The nanobody in this run covered a patch of helix, strand and loop near the C-terminus of a bacterial Cys-tRNA(Pro)/Cys-tRNA(Cys) deacylase. All structures and binding effects described here came from prediction, not from measurement.

Target sequence: MKDKKTHRTNATRILDGLGIKYEVLEYEVDESDLGAENVALKLGLSVSQTMKTIVLKGDKSGFFVCCLGGHREIDMKKLPEVTGDRDIETVPAERLQTLTGYVRGGVSPLGMKKKLRILVDSQILNEDSVSMSAGKRGLQLWLRPSDLVSATEGQVASFSKEKH

Starting nanobody sequence: QVQLQESGGGLVQAGGSLKLSCTASGLTGKLHFMGWFRQIARKKREFVASIDFSSGSINYLDSVKGRFIISRDDAKNTLYLQMNSLKPEDTAVYYCAALVTGPGALSRPGEEYWGQGTQVTVSS

Modelled complex:
Amino acid sequence: MKDKKTHRTNATRILDGLGIKYEVLEYEVDESDLGAENVALKLGLSVSQTMKTIVLKGDKSGFFVCCLGGHREIDMKKLPEVTGDRDIETVPAERLQTLTGYVRGGVSPLGMKKKLRILVDSQILNEDSVSMSAGKRGLQLWLRPSDLVSATEGQVASFSKEKH
Amino acid sequence: QVQLQESGGGLVQAGGSLKLSCTASGLTGKLHFMGWFRQIARKKREFVASIDFSSGSINYLDSVKGRFIISRDDAKNTLYLQMNSLKPEDTAVYYCAALVTGPGALSRPGEEYWGQGTQVTVSS
């Protein structure tokens, strides 16, 4: 039973307003494993198609957001060169809701409480479609990576590395 | 109506150089991004190099950094990829890609364009 009101989020409102096509994908939340690999498994998607949205703080940049495929990790040696920072740290979970309006496992790069700089990893452009959080645990938005970049007004950059 | 035309591919011995070109025509919106991707046989395309036009940021795949140089000629709407110190593992079809966004404050869905590809073959 997919009620339009149940699937309406800040992210879907932005996409609707831009005329961007997307699908809503529902999955059963596993509170013991909120990671993109488990989300991909539950949705029957490749991990490379399942995006992570990570909020960070740079000593010069302030708060910013990285969006990348679930099969990769942020290269902490490369990212400071992209942002112009000397030091970058992850944002503690207790600060996410105040900064973004979202909770861990439900952070969308769209519709955040405050407008933050968004970096989108260039590797995602290799995918025909990707999923990102709708801003609510258990809901993903399925769309073209070019539409993700357009909707977020994101800077495309290379800042990821393969997981070991 | 946007069209991307690649050129400059060919056969070269290891250690050699090639310069790829990609000319964009029919632009009706703002270029957000242009880049090079490559298709190694039976693999997914992989990112090679790009320019983000909003920031001017240039990015490279780690394995080509220092060997490949991306550049542009804004007057000709042309993107270049100078490929030096070529290795057999660089053998691929190279594609130019562009992301075009709508004008002004009324953003529209992103428009993604790809060229037909140009073959680069590096013999050992």

With residues numbered sequentially along each chain, CDR2 lay along the target's strand from Gln155 to Ala157, and CDR3 covered its helix from Ser146 to Ala151. CDR1 sat between them, while the framework met the target around Leu125 and Asn126. Each mutant was made from the best design so far, the working design, and compared with it.

Swapped into the starting design, the G110A change did not alter predicted binding. The backbone of this CDR3 glycine had hydrogen-bonded to the target's Arg144 and Asp147. Alanine kept the Arg144 bond, lost the other and rested against Ser146, perhaps an even trade. Glycine stayed.

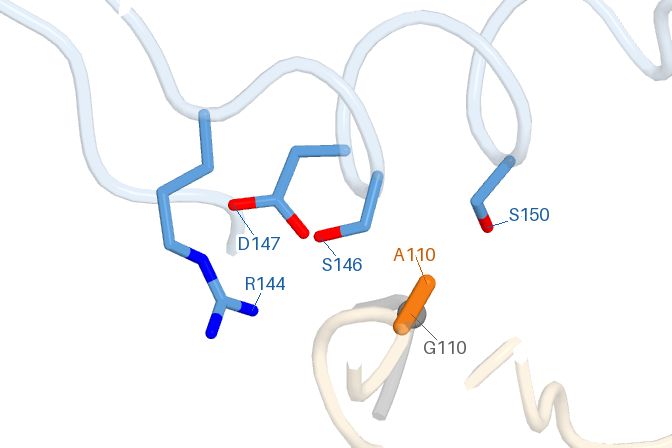
G110A near the target's Arg144, Ser146 and Asp147, with the old side chain gray, the new one orange and target residues blue. Here and below, any dashes link polar atoms that lie close in one sampled model; a bond that most other predictions lack is treated as absent in the text.

H32N weakened predicted binding. In CDR1, His32 had leaned on the target's Val149 and hydrogen-bonded to the backbone of Gly154. Asparagine can also form hydrogen bonds, but it is shorter and has no ring, so it may have been unable to fill both roles. The mutant could not be placed reliably on the target and was dropped.

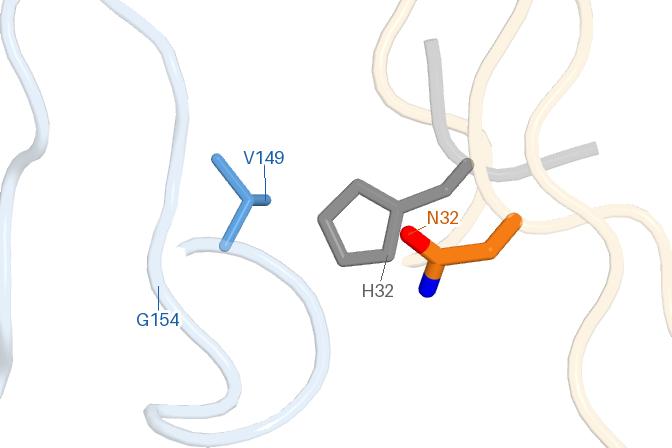
H32N with the target's Val149 and Gly154.

Against the target, the L106T form was predicted to perform better than the working design. Neither leucine nor threonine at this CDR3 position touched the target consistently, and the binder's Gly110 actually lost its bond to the target's Asp147, so the contacts did not explain the gain. L106T was carried forward.

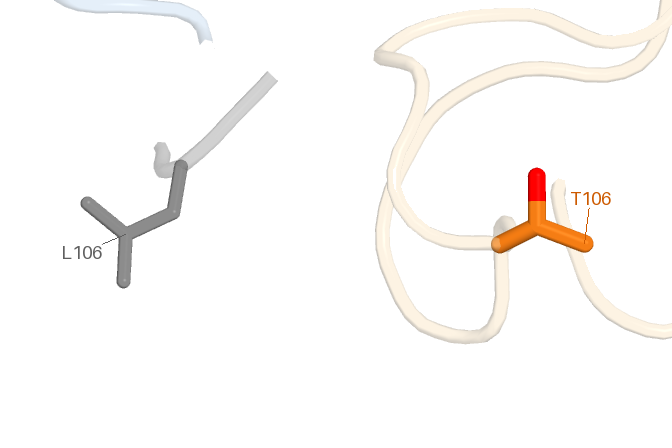
L106T, with the old binder laid onto the new pose and no target residue near enough to draw.

As a result of H32F, predicted affinity fell. Phenylalanine kept an aromatic ring but had no nitrogen to reproduce the histidine's hydrogen bond to the backbone of the target's Gly154. The docking became uncertain, suggesting that a ring alone was not enough, and histidine was retained.

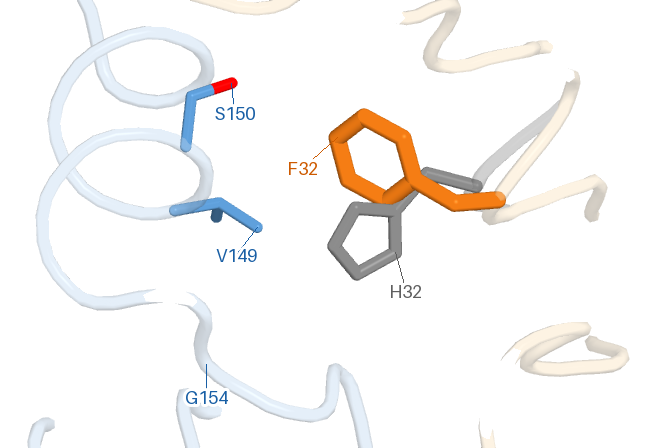
H32F beside the target's Val149, Ser150 and Gly154.

For P109D, the expected affinity was compromised. Pro109 in CDR3 had lain against the target's Ile20, and with aspartate no dependable arrangement emerged. A carboxylate was probably a poor neighbour for that hydrophobic residue and for the target's nearby Asp147, so the change was set aside.

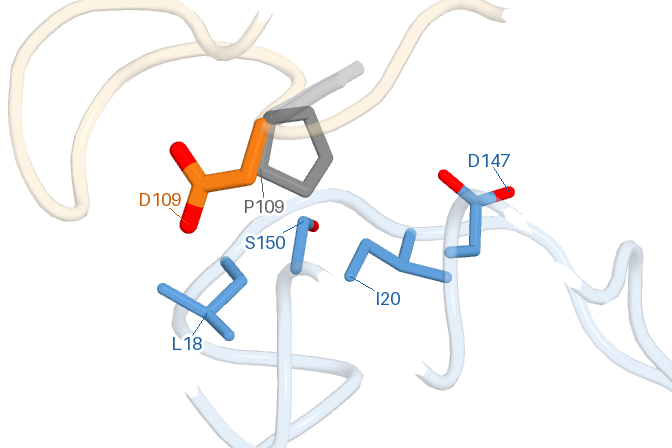
P109D among the target's Leu18, Ile20, Asp147 and Ser150.

Introduced together, N59D+L99Y severely impaired predicted binding. Asn59 in CDR2 had rested on the target's Ala157 and Ser158, and Leu99 in CDR3 on its Ser146 and Val149. The mutant had no trustworthy binding mode and was discarded. Either the new charge beside the strand or the bulky ring against the helix could have been responsible.

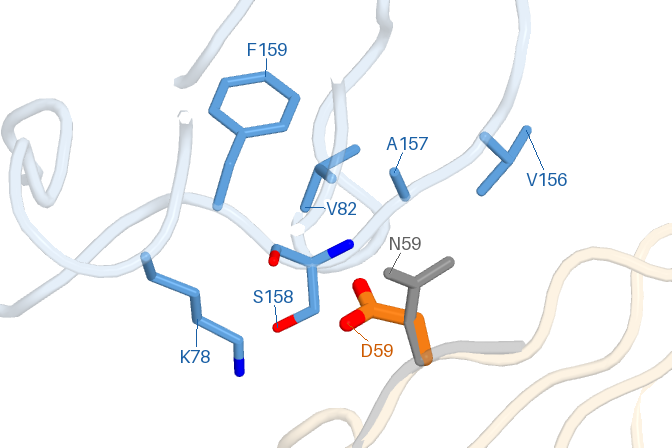
N59D, laid onto the earlier design's pose, with the target's Lys78 and Val156 to Phe159.

F33N+D52Y greatly weakened predicted binding. Phe33 in CDR1 had covered the target's hydrophobic Leu125 and Val156, while Asp52 in CDR2 had lain against Gln155 and hydrogen-bonded to the Val156 backbone. The pair removed both a nonpolar cover and a compact hydrogen-bond acceptor, and the complex could no longer be modelled with confidence. The blame could not be divided, and neither change was kept.

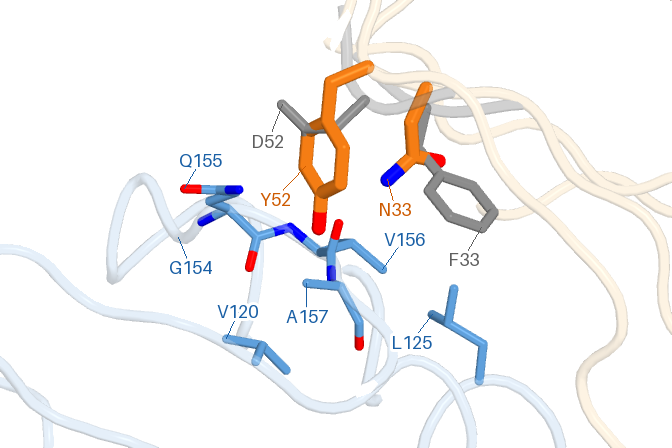
F33N+D52Y, laid onto the earlier design's pose, near the target's Leu125, Gln155 and Val156.

The L99F form fared worse than the working design in the prediction. Leucine had touched both Ser146 and Val149 on the target, whereas phenylalanine touched only Ser146. The framework's Arg45 gained a hydrogen bond to the backbone of the target's Leu125 and a salt bridge to its Asp128, but these did not compensate. A branched aliphatic side chain seemed to fit this helix better than a flat ring, and leucine stayed.

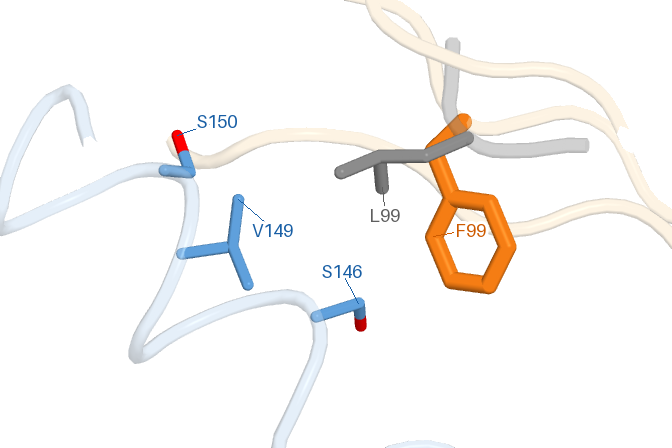
L99F against the target's Ser146, Val149 and Ser150.

With H32L, a great deal of predicted affinity was lost. Leucine offered neither the histidine's ring nor its hydrogen bond to the target's Gly154, and the nanobody found no convincing position. Since asparagine and phenylalanine had each cost less, I inferred that the site wanted both a flat ring and a polar atom. His32 remained.

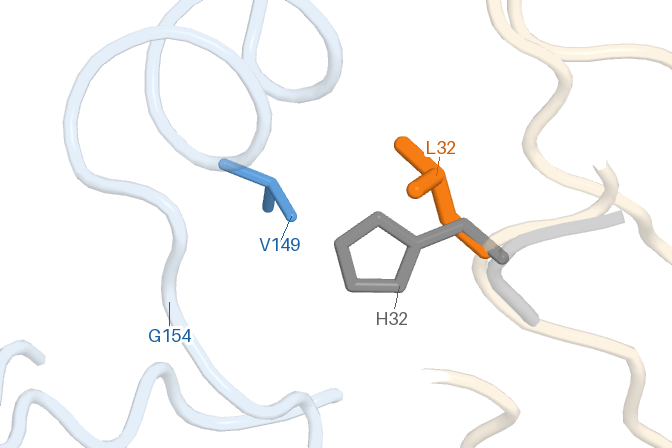
H32L next to the target's Val149 and Gly154.

Expected affinity was compromised for P109E. Like aspartate, glutamate replaced the proline's contact with the target's Ile20 and left the placement in doubt. The extra length did not help, which pointed to the negative charge as the likely trouble. It was not adopted.

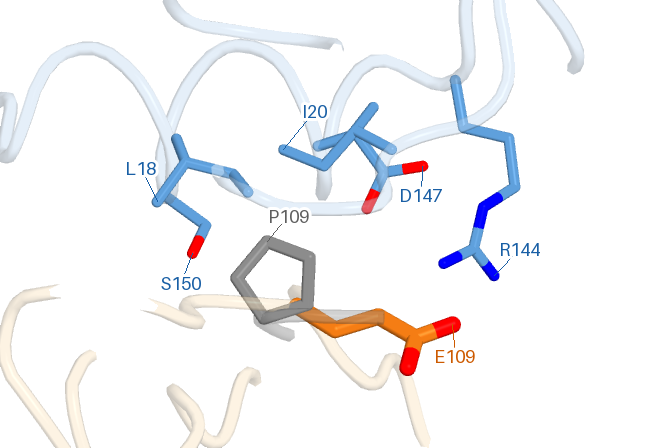
P109E near the target's Ile20, Arg144 and Asp147.

Swapped into the working design, D52E sharply impaired predicted binding. Aspartate had fitted against the target's Gln155 and bonded to the Val156 backbone; with glutamate, no reliable complex was obtained. The charge was the same, so the extra methylene presumably put the carboxylate out of register with the strand. Aspartate was kept.

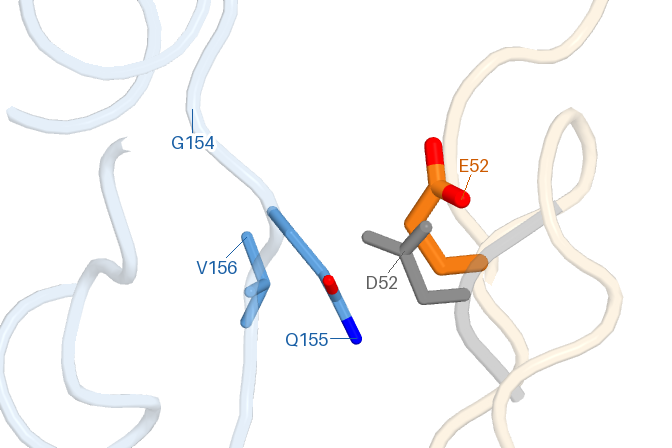
D52E at the target's Gly154, Gln155 and Val156.

S55I had no appreciable effect on predicted binding. Serine at this CDR2 position had rested against the target's Gln155, and isoleucine did the same. There was apparently room for a larger, nonpolar group but nothing to gain from it, so serine stayed.

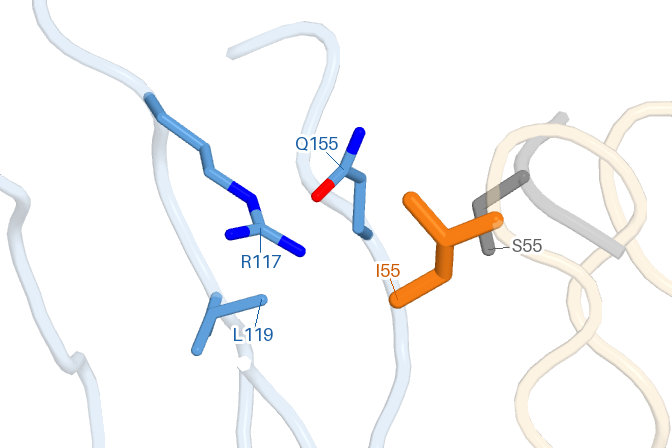
S55I with the target's Arg117, Leu119 and Gln155.

Against the target, the D52K form was computed to perform far worse than the working design. Lysine is long and positive and cannot accept the hydrogen bond that aspartate had made with the backbone of the target's Val156. Again the docking was unresolved, and the mutant was dropped. Every replacement tried here was larger than aspartate, consistent with a tight site.

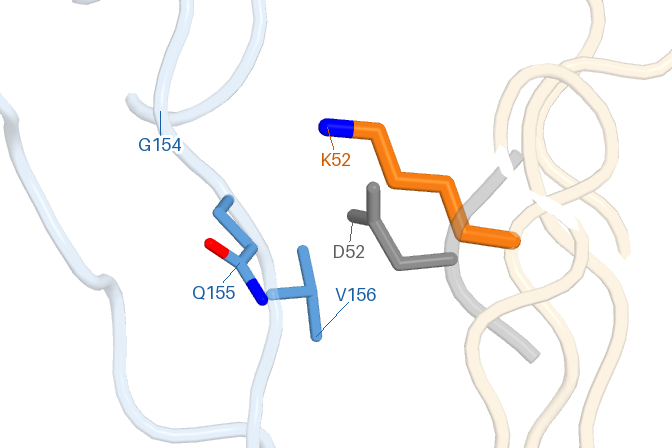
D52K alongside the target's Gly154, Gln155 and Val156.

As a result of T101I, predicted affinity rose substantially. Threonine in CDR3 had only grazed the target's Ser150, whereas isoleucine settled against it. Further along the loop, Arg108 gained a backbone hydrogen bond to that serine and both contacted the target's Leu18 and bonded to it backbone to backbone, although Pro109 left the target's Ile20. The larger nonpolar side chain may have seated the whole loop better. This mutant became the working design.

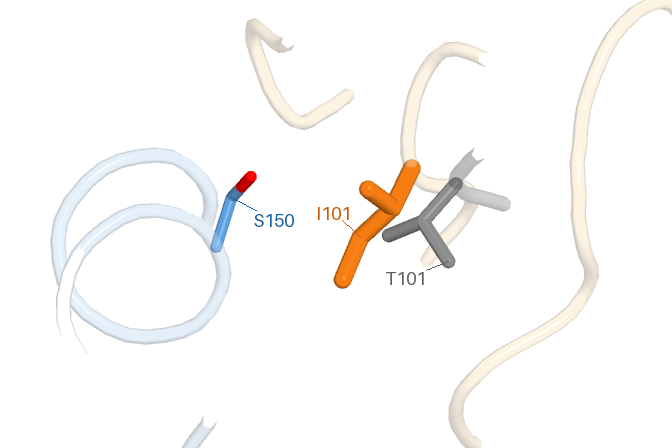
T101I and the target's Ser150.

For P109T+E112I, both in CDR3, expected affinity was improved. Threonine, like the proline before it, only brushed the target around Ile20, Arg144 and Asp147. Glu112 had lain against the target's Leu125, and isoleucine kept that contact while adding Ser146. The binder's Leu99 also reached Leu125 as its Trp114 withdrew, and its Ser107 met the target's Gly19. Trading a charge for hydrocarbon beside a leucine was a plausible source of the gain, but neither change was tested alone. Both were carried forward.

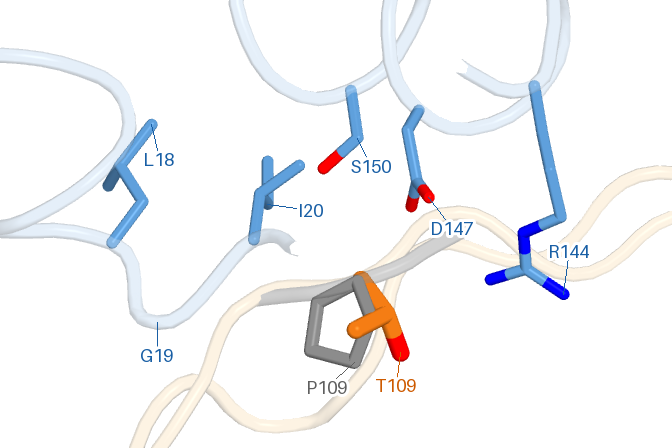
P109T near the target's Gly19, Ile20, Arg144 and Asp147.

Placed in this new working design, G110Q badly impaired predicted binding. The glycine backbone had been hydrogen-bonded to the target's Arg144, Ser146 and Asp147, and the glutamine backbone bonded to Ser150 instead. The binder's His32 lost the target's Val149 and Gly154, and its Asp52 no longer leaned on Gln155. New contacts, including a bond from His32 to the target's Val156, did not make up for this. A position that had accepted alanine earlier seemed too cramped for glutamine, which apparently shifted the whole nanobody. Glycine was retained.

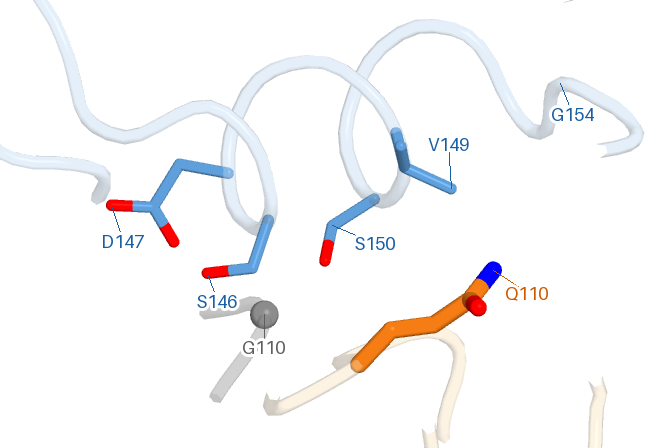
G110Q among the target's Ser146, Asp147, Val149 and Ser150.

S57F left predicted binding essentially unchanged. The CDR2 serine had hydrogen-bonded to the target's Gln155, whereas phenylalanine lay against Glu81 and Val82. The binder's Lys44 also formed a salt bridge with the target's Glu127, and its Trp114 returned to Leu125. The gains may simply have offset the lost bond, and serine stayed.

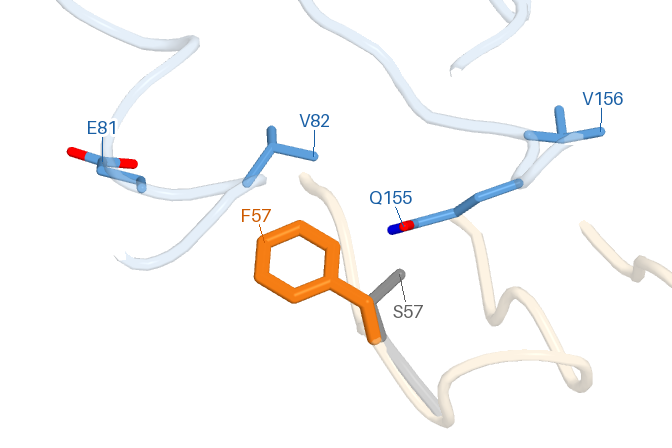
S57F between the target's Glu81, Val82 and Gln155.

The best design therefore carried L106T+T101I+P109T+E112I, all in CDR3. It was predicted to bind far better than the starting nanobody, and its interface was modelled with confidence.

Final nanobody sequence: QVQLQESGGGLVQAGGSLKLSCTASGLTGKLHFMGWFRQIARKKREFVASIDFSSGSINYLDSVKGRFIISRDDAKNTLYLQMNSLKPEDTAVYYCAALVIGPGATSRTGEIYWGQGTQVTVSS

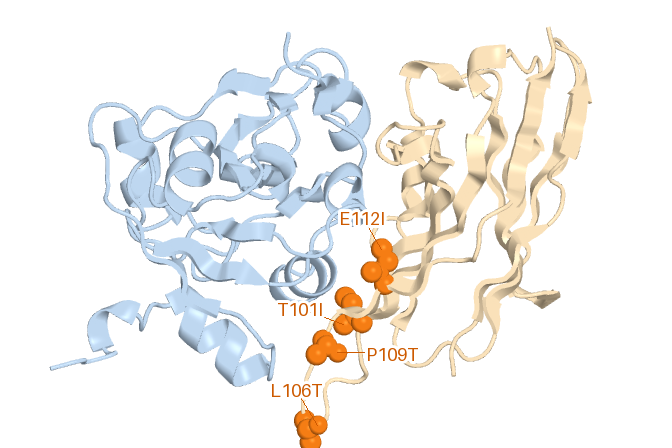
The final complex, with the target pale blue, the binder pale orange and side chains that differ from the start as orange spheres.

Taken together, the predictions favored precise polar partners for the target's exposed backbone: histidine at binder position 32 for Gly154 and aspartate at 52 for Val156. They favored aliphatic side chains against the neighbouring helices, with leucine at 99 on the target's Leu125, Ser146 and Val149, isoleucine at 101 on Ser150 and possibly isoleucine at 112 on Leu125. Position 110 was best kept small, leaving its backbone free to reach the target's Arg144, Ser146 and Asp147. The binder's Phe33 and Asn59 also lay in the interface, though they were changed only in pairs, and Thr106 helped for reasons unexplained. Positions 55 and 57 accepted larger nonpolar residues without benefit. The predictions argued against replacing His32, lengthening the side chain at 52, or putting a ring at 99, an acid at 109 or a long side chain at 110.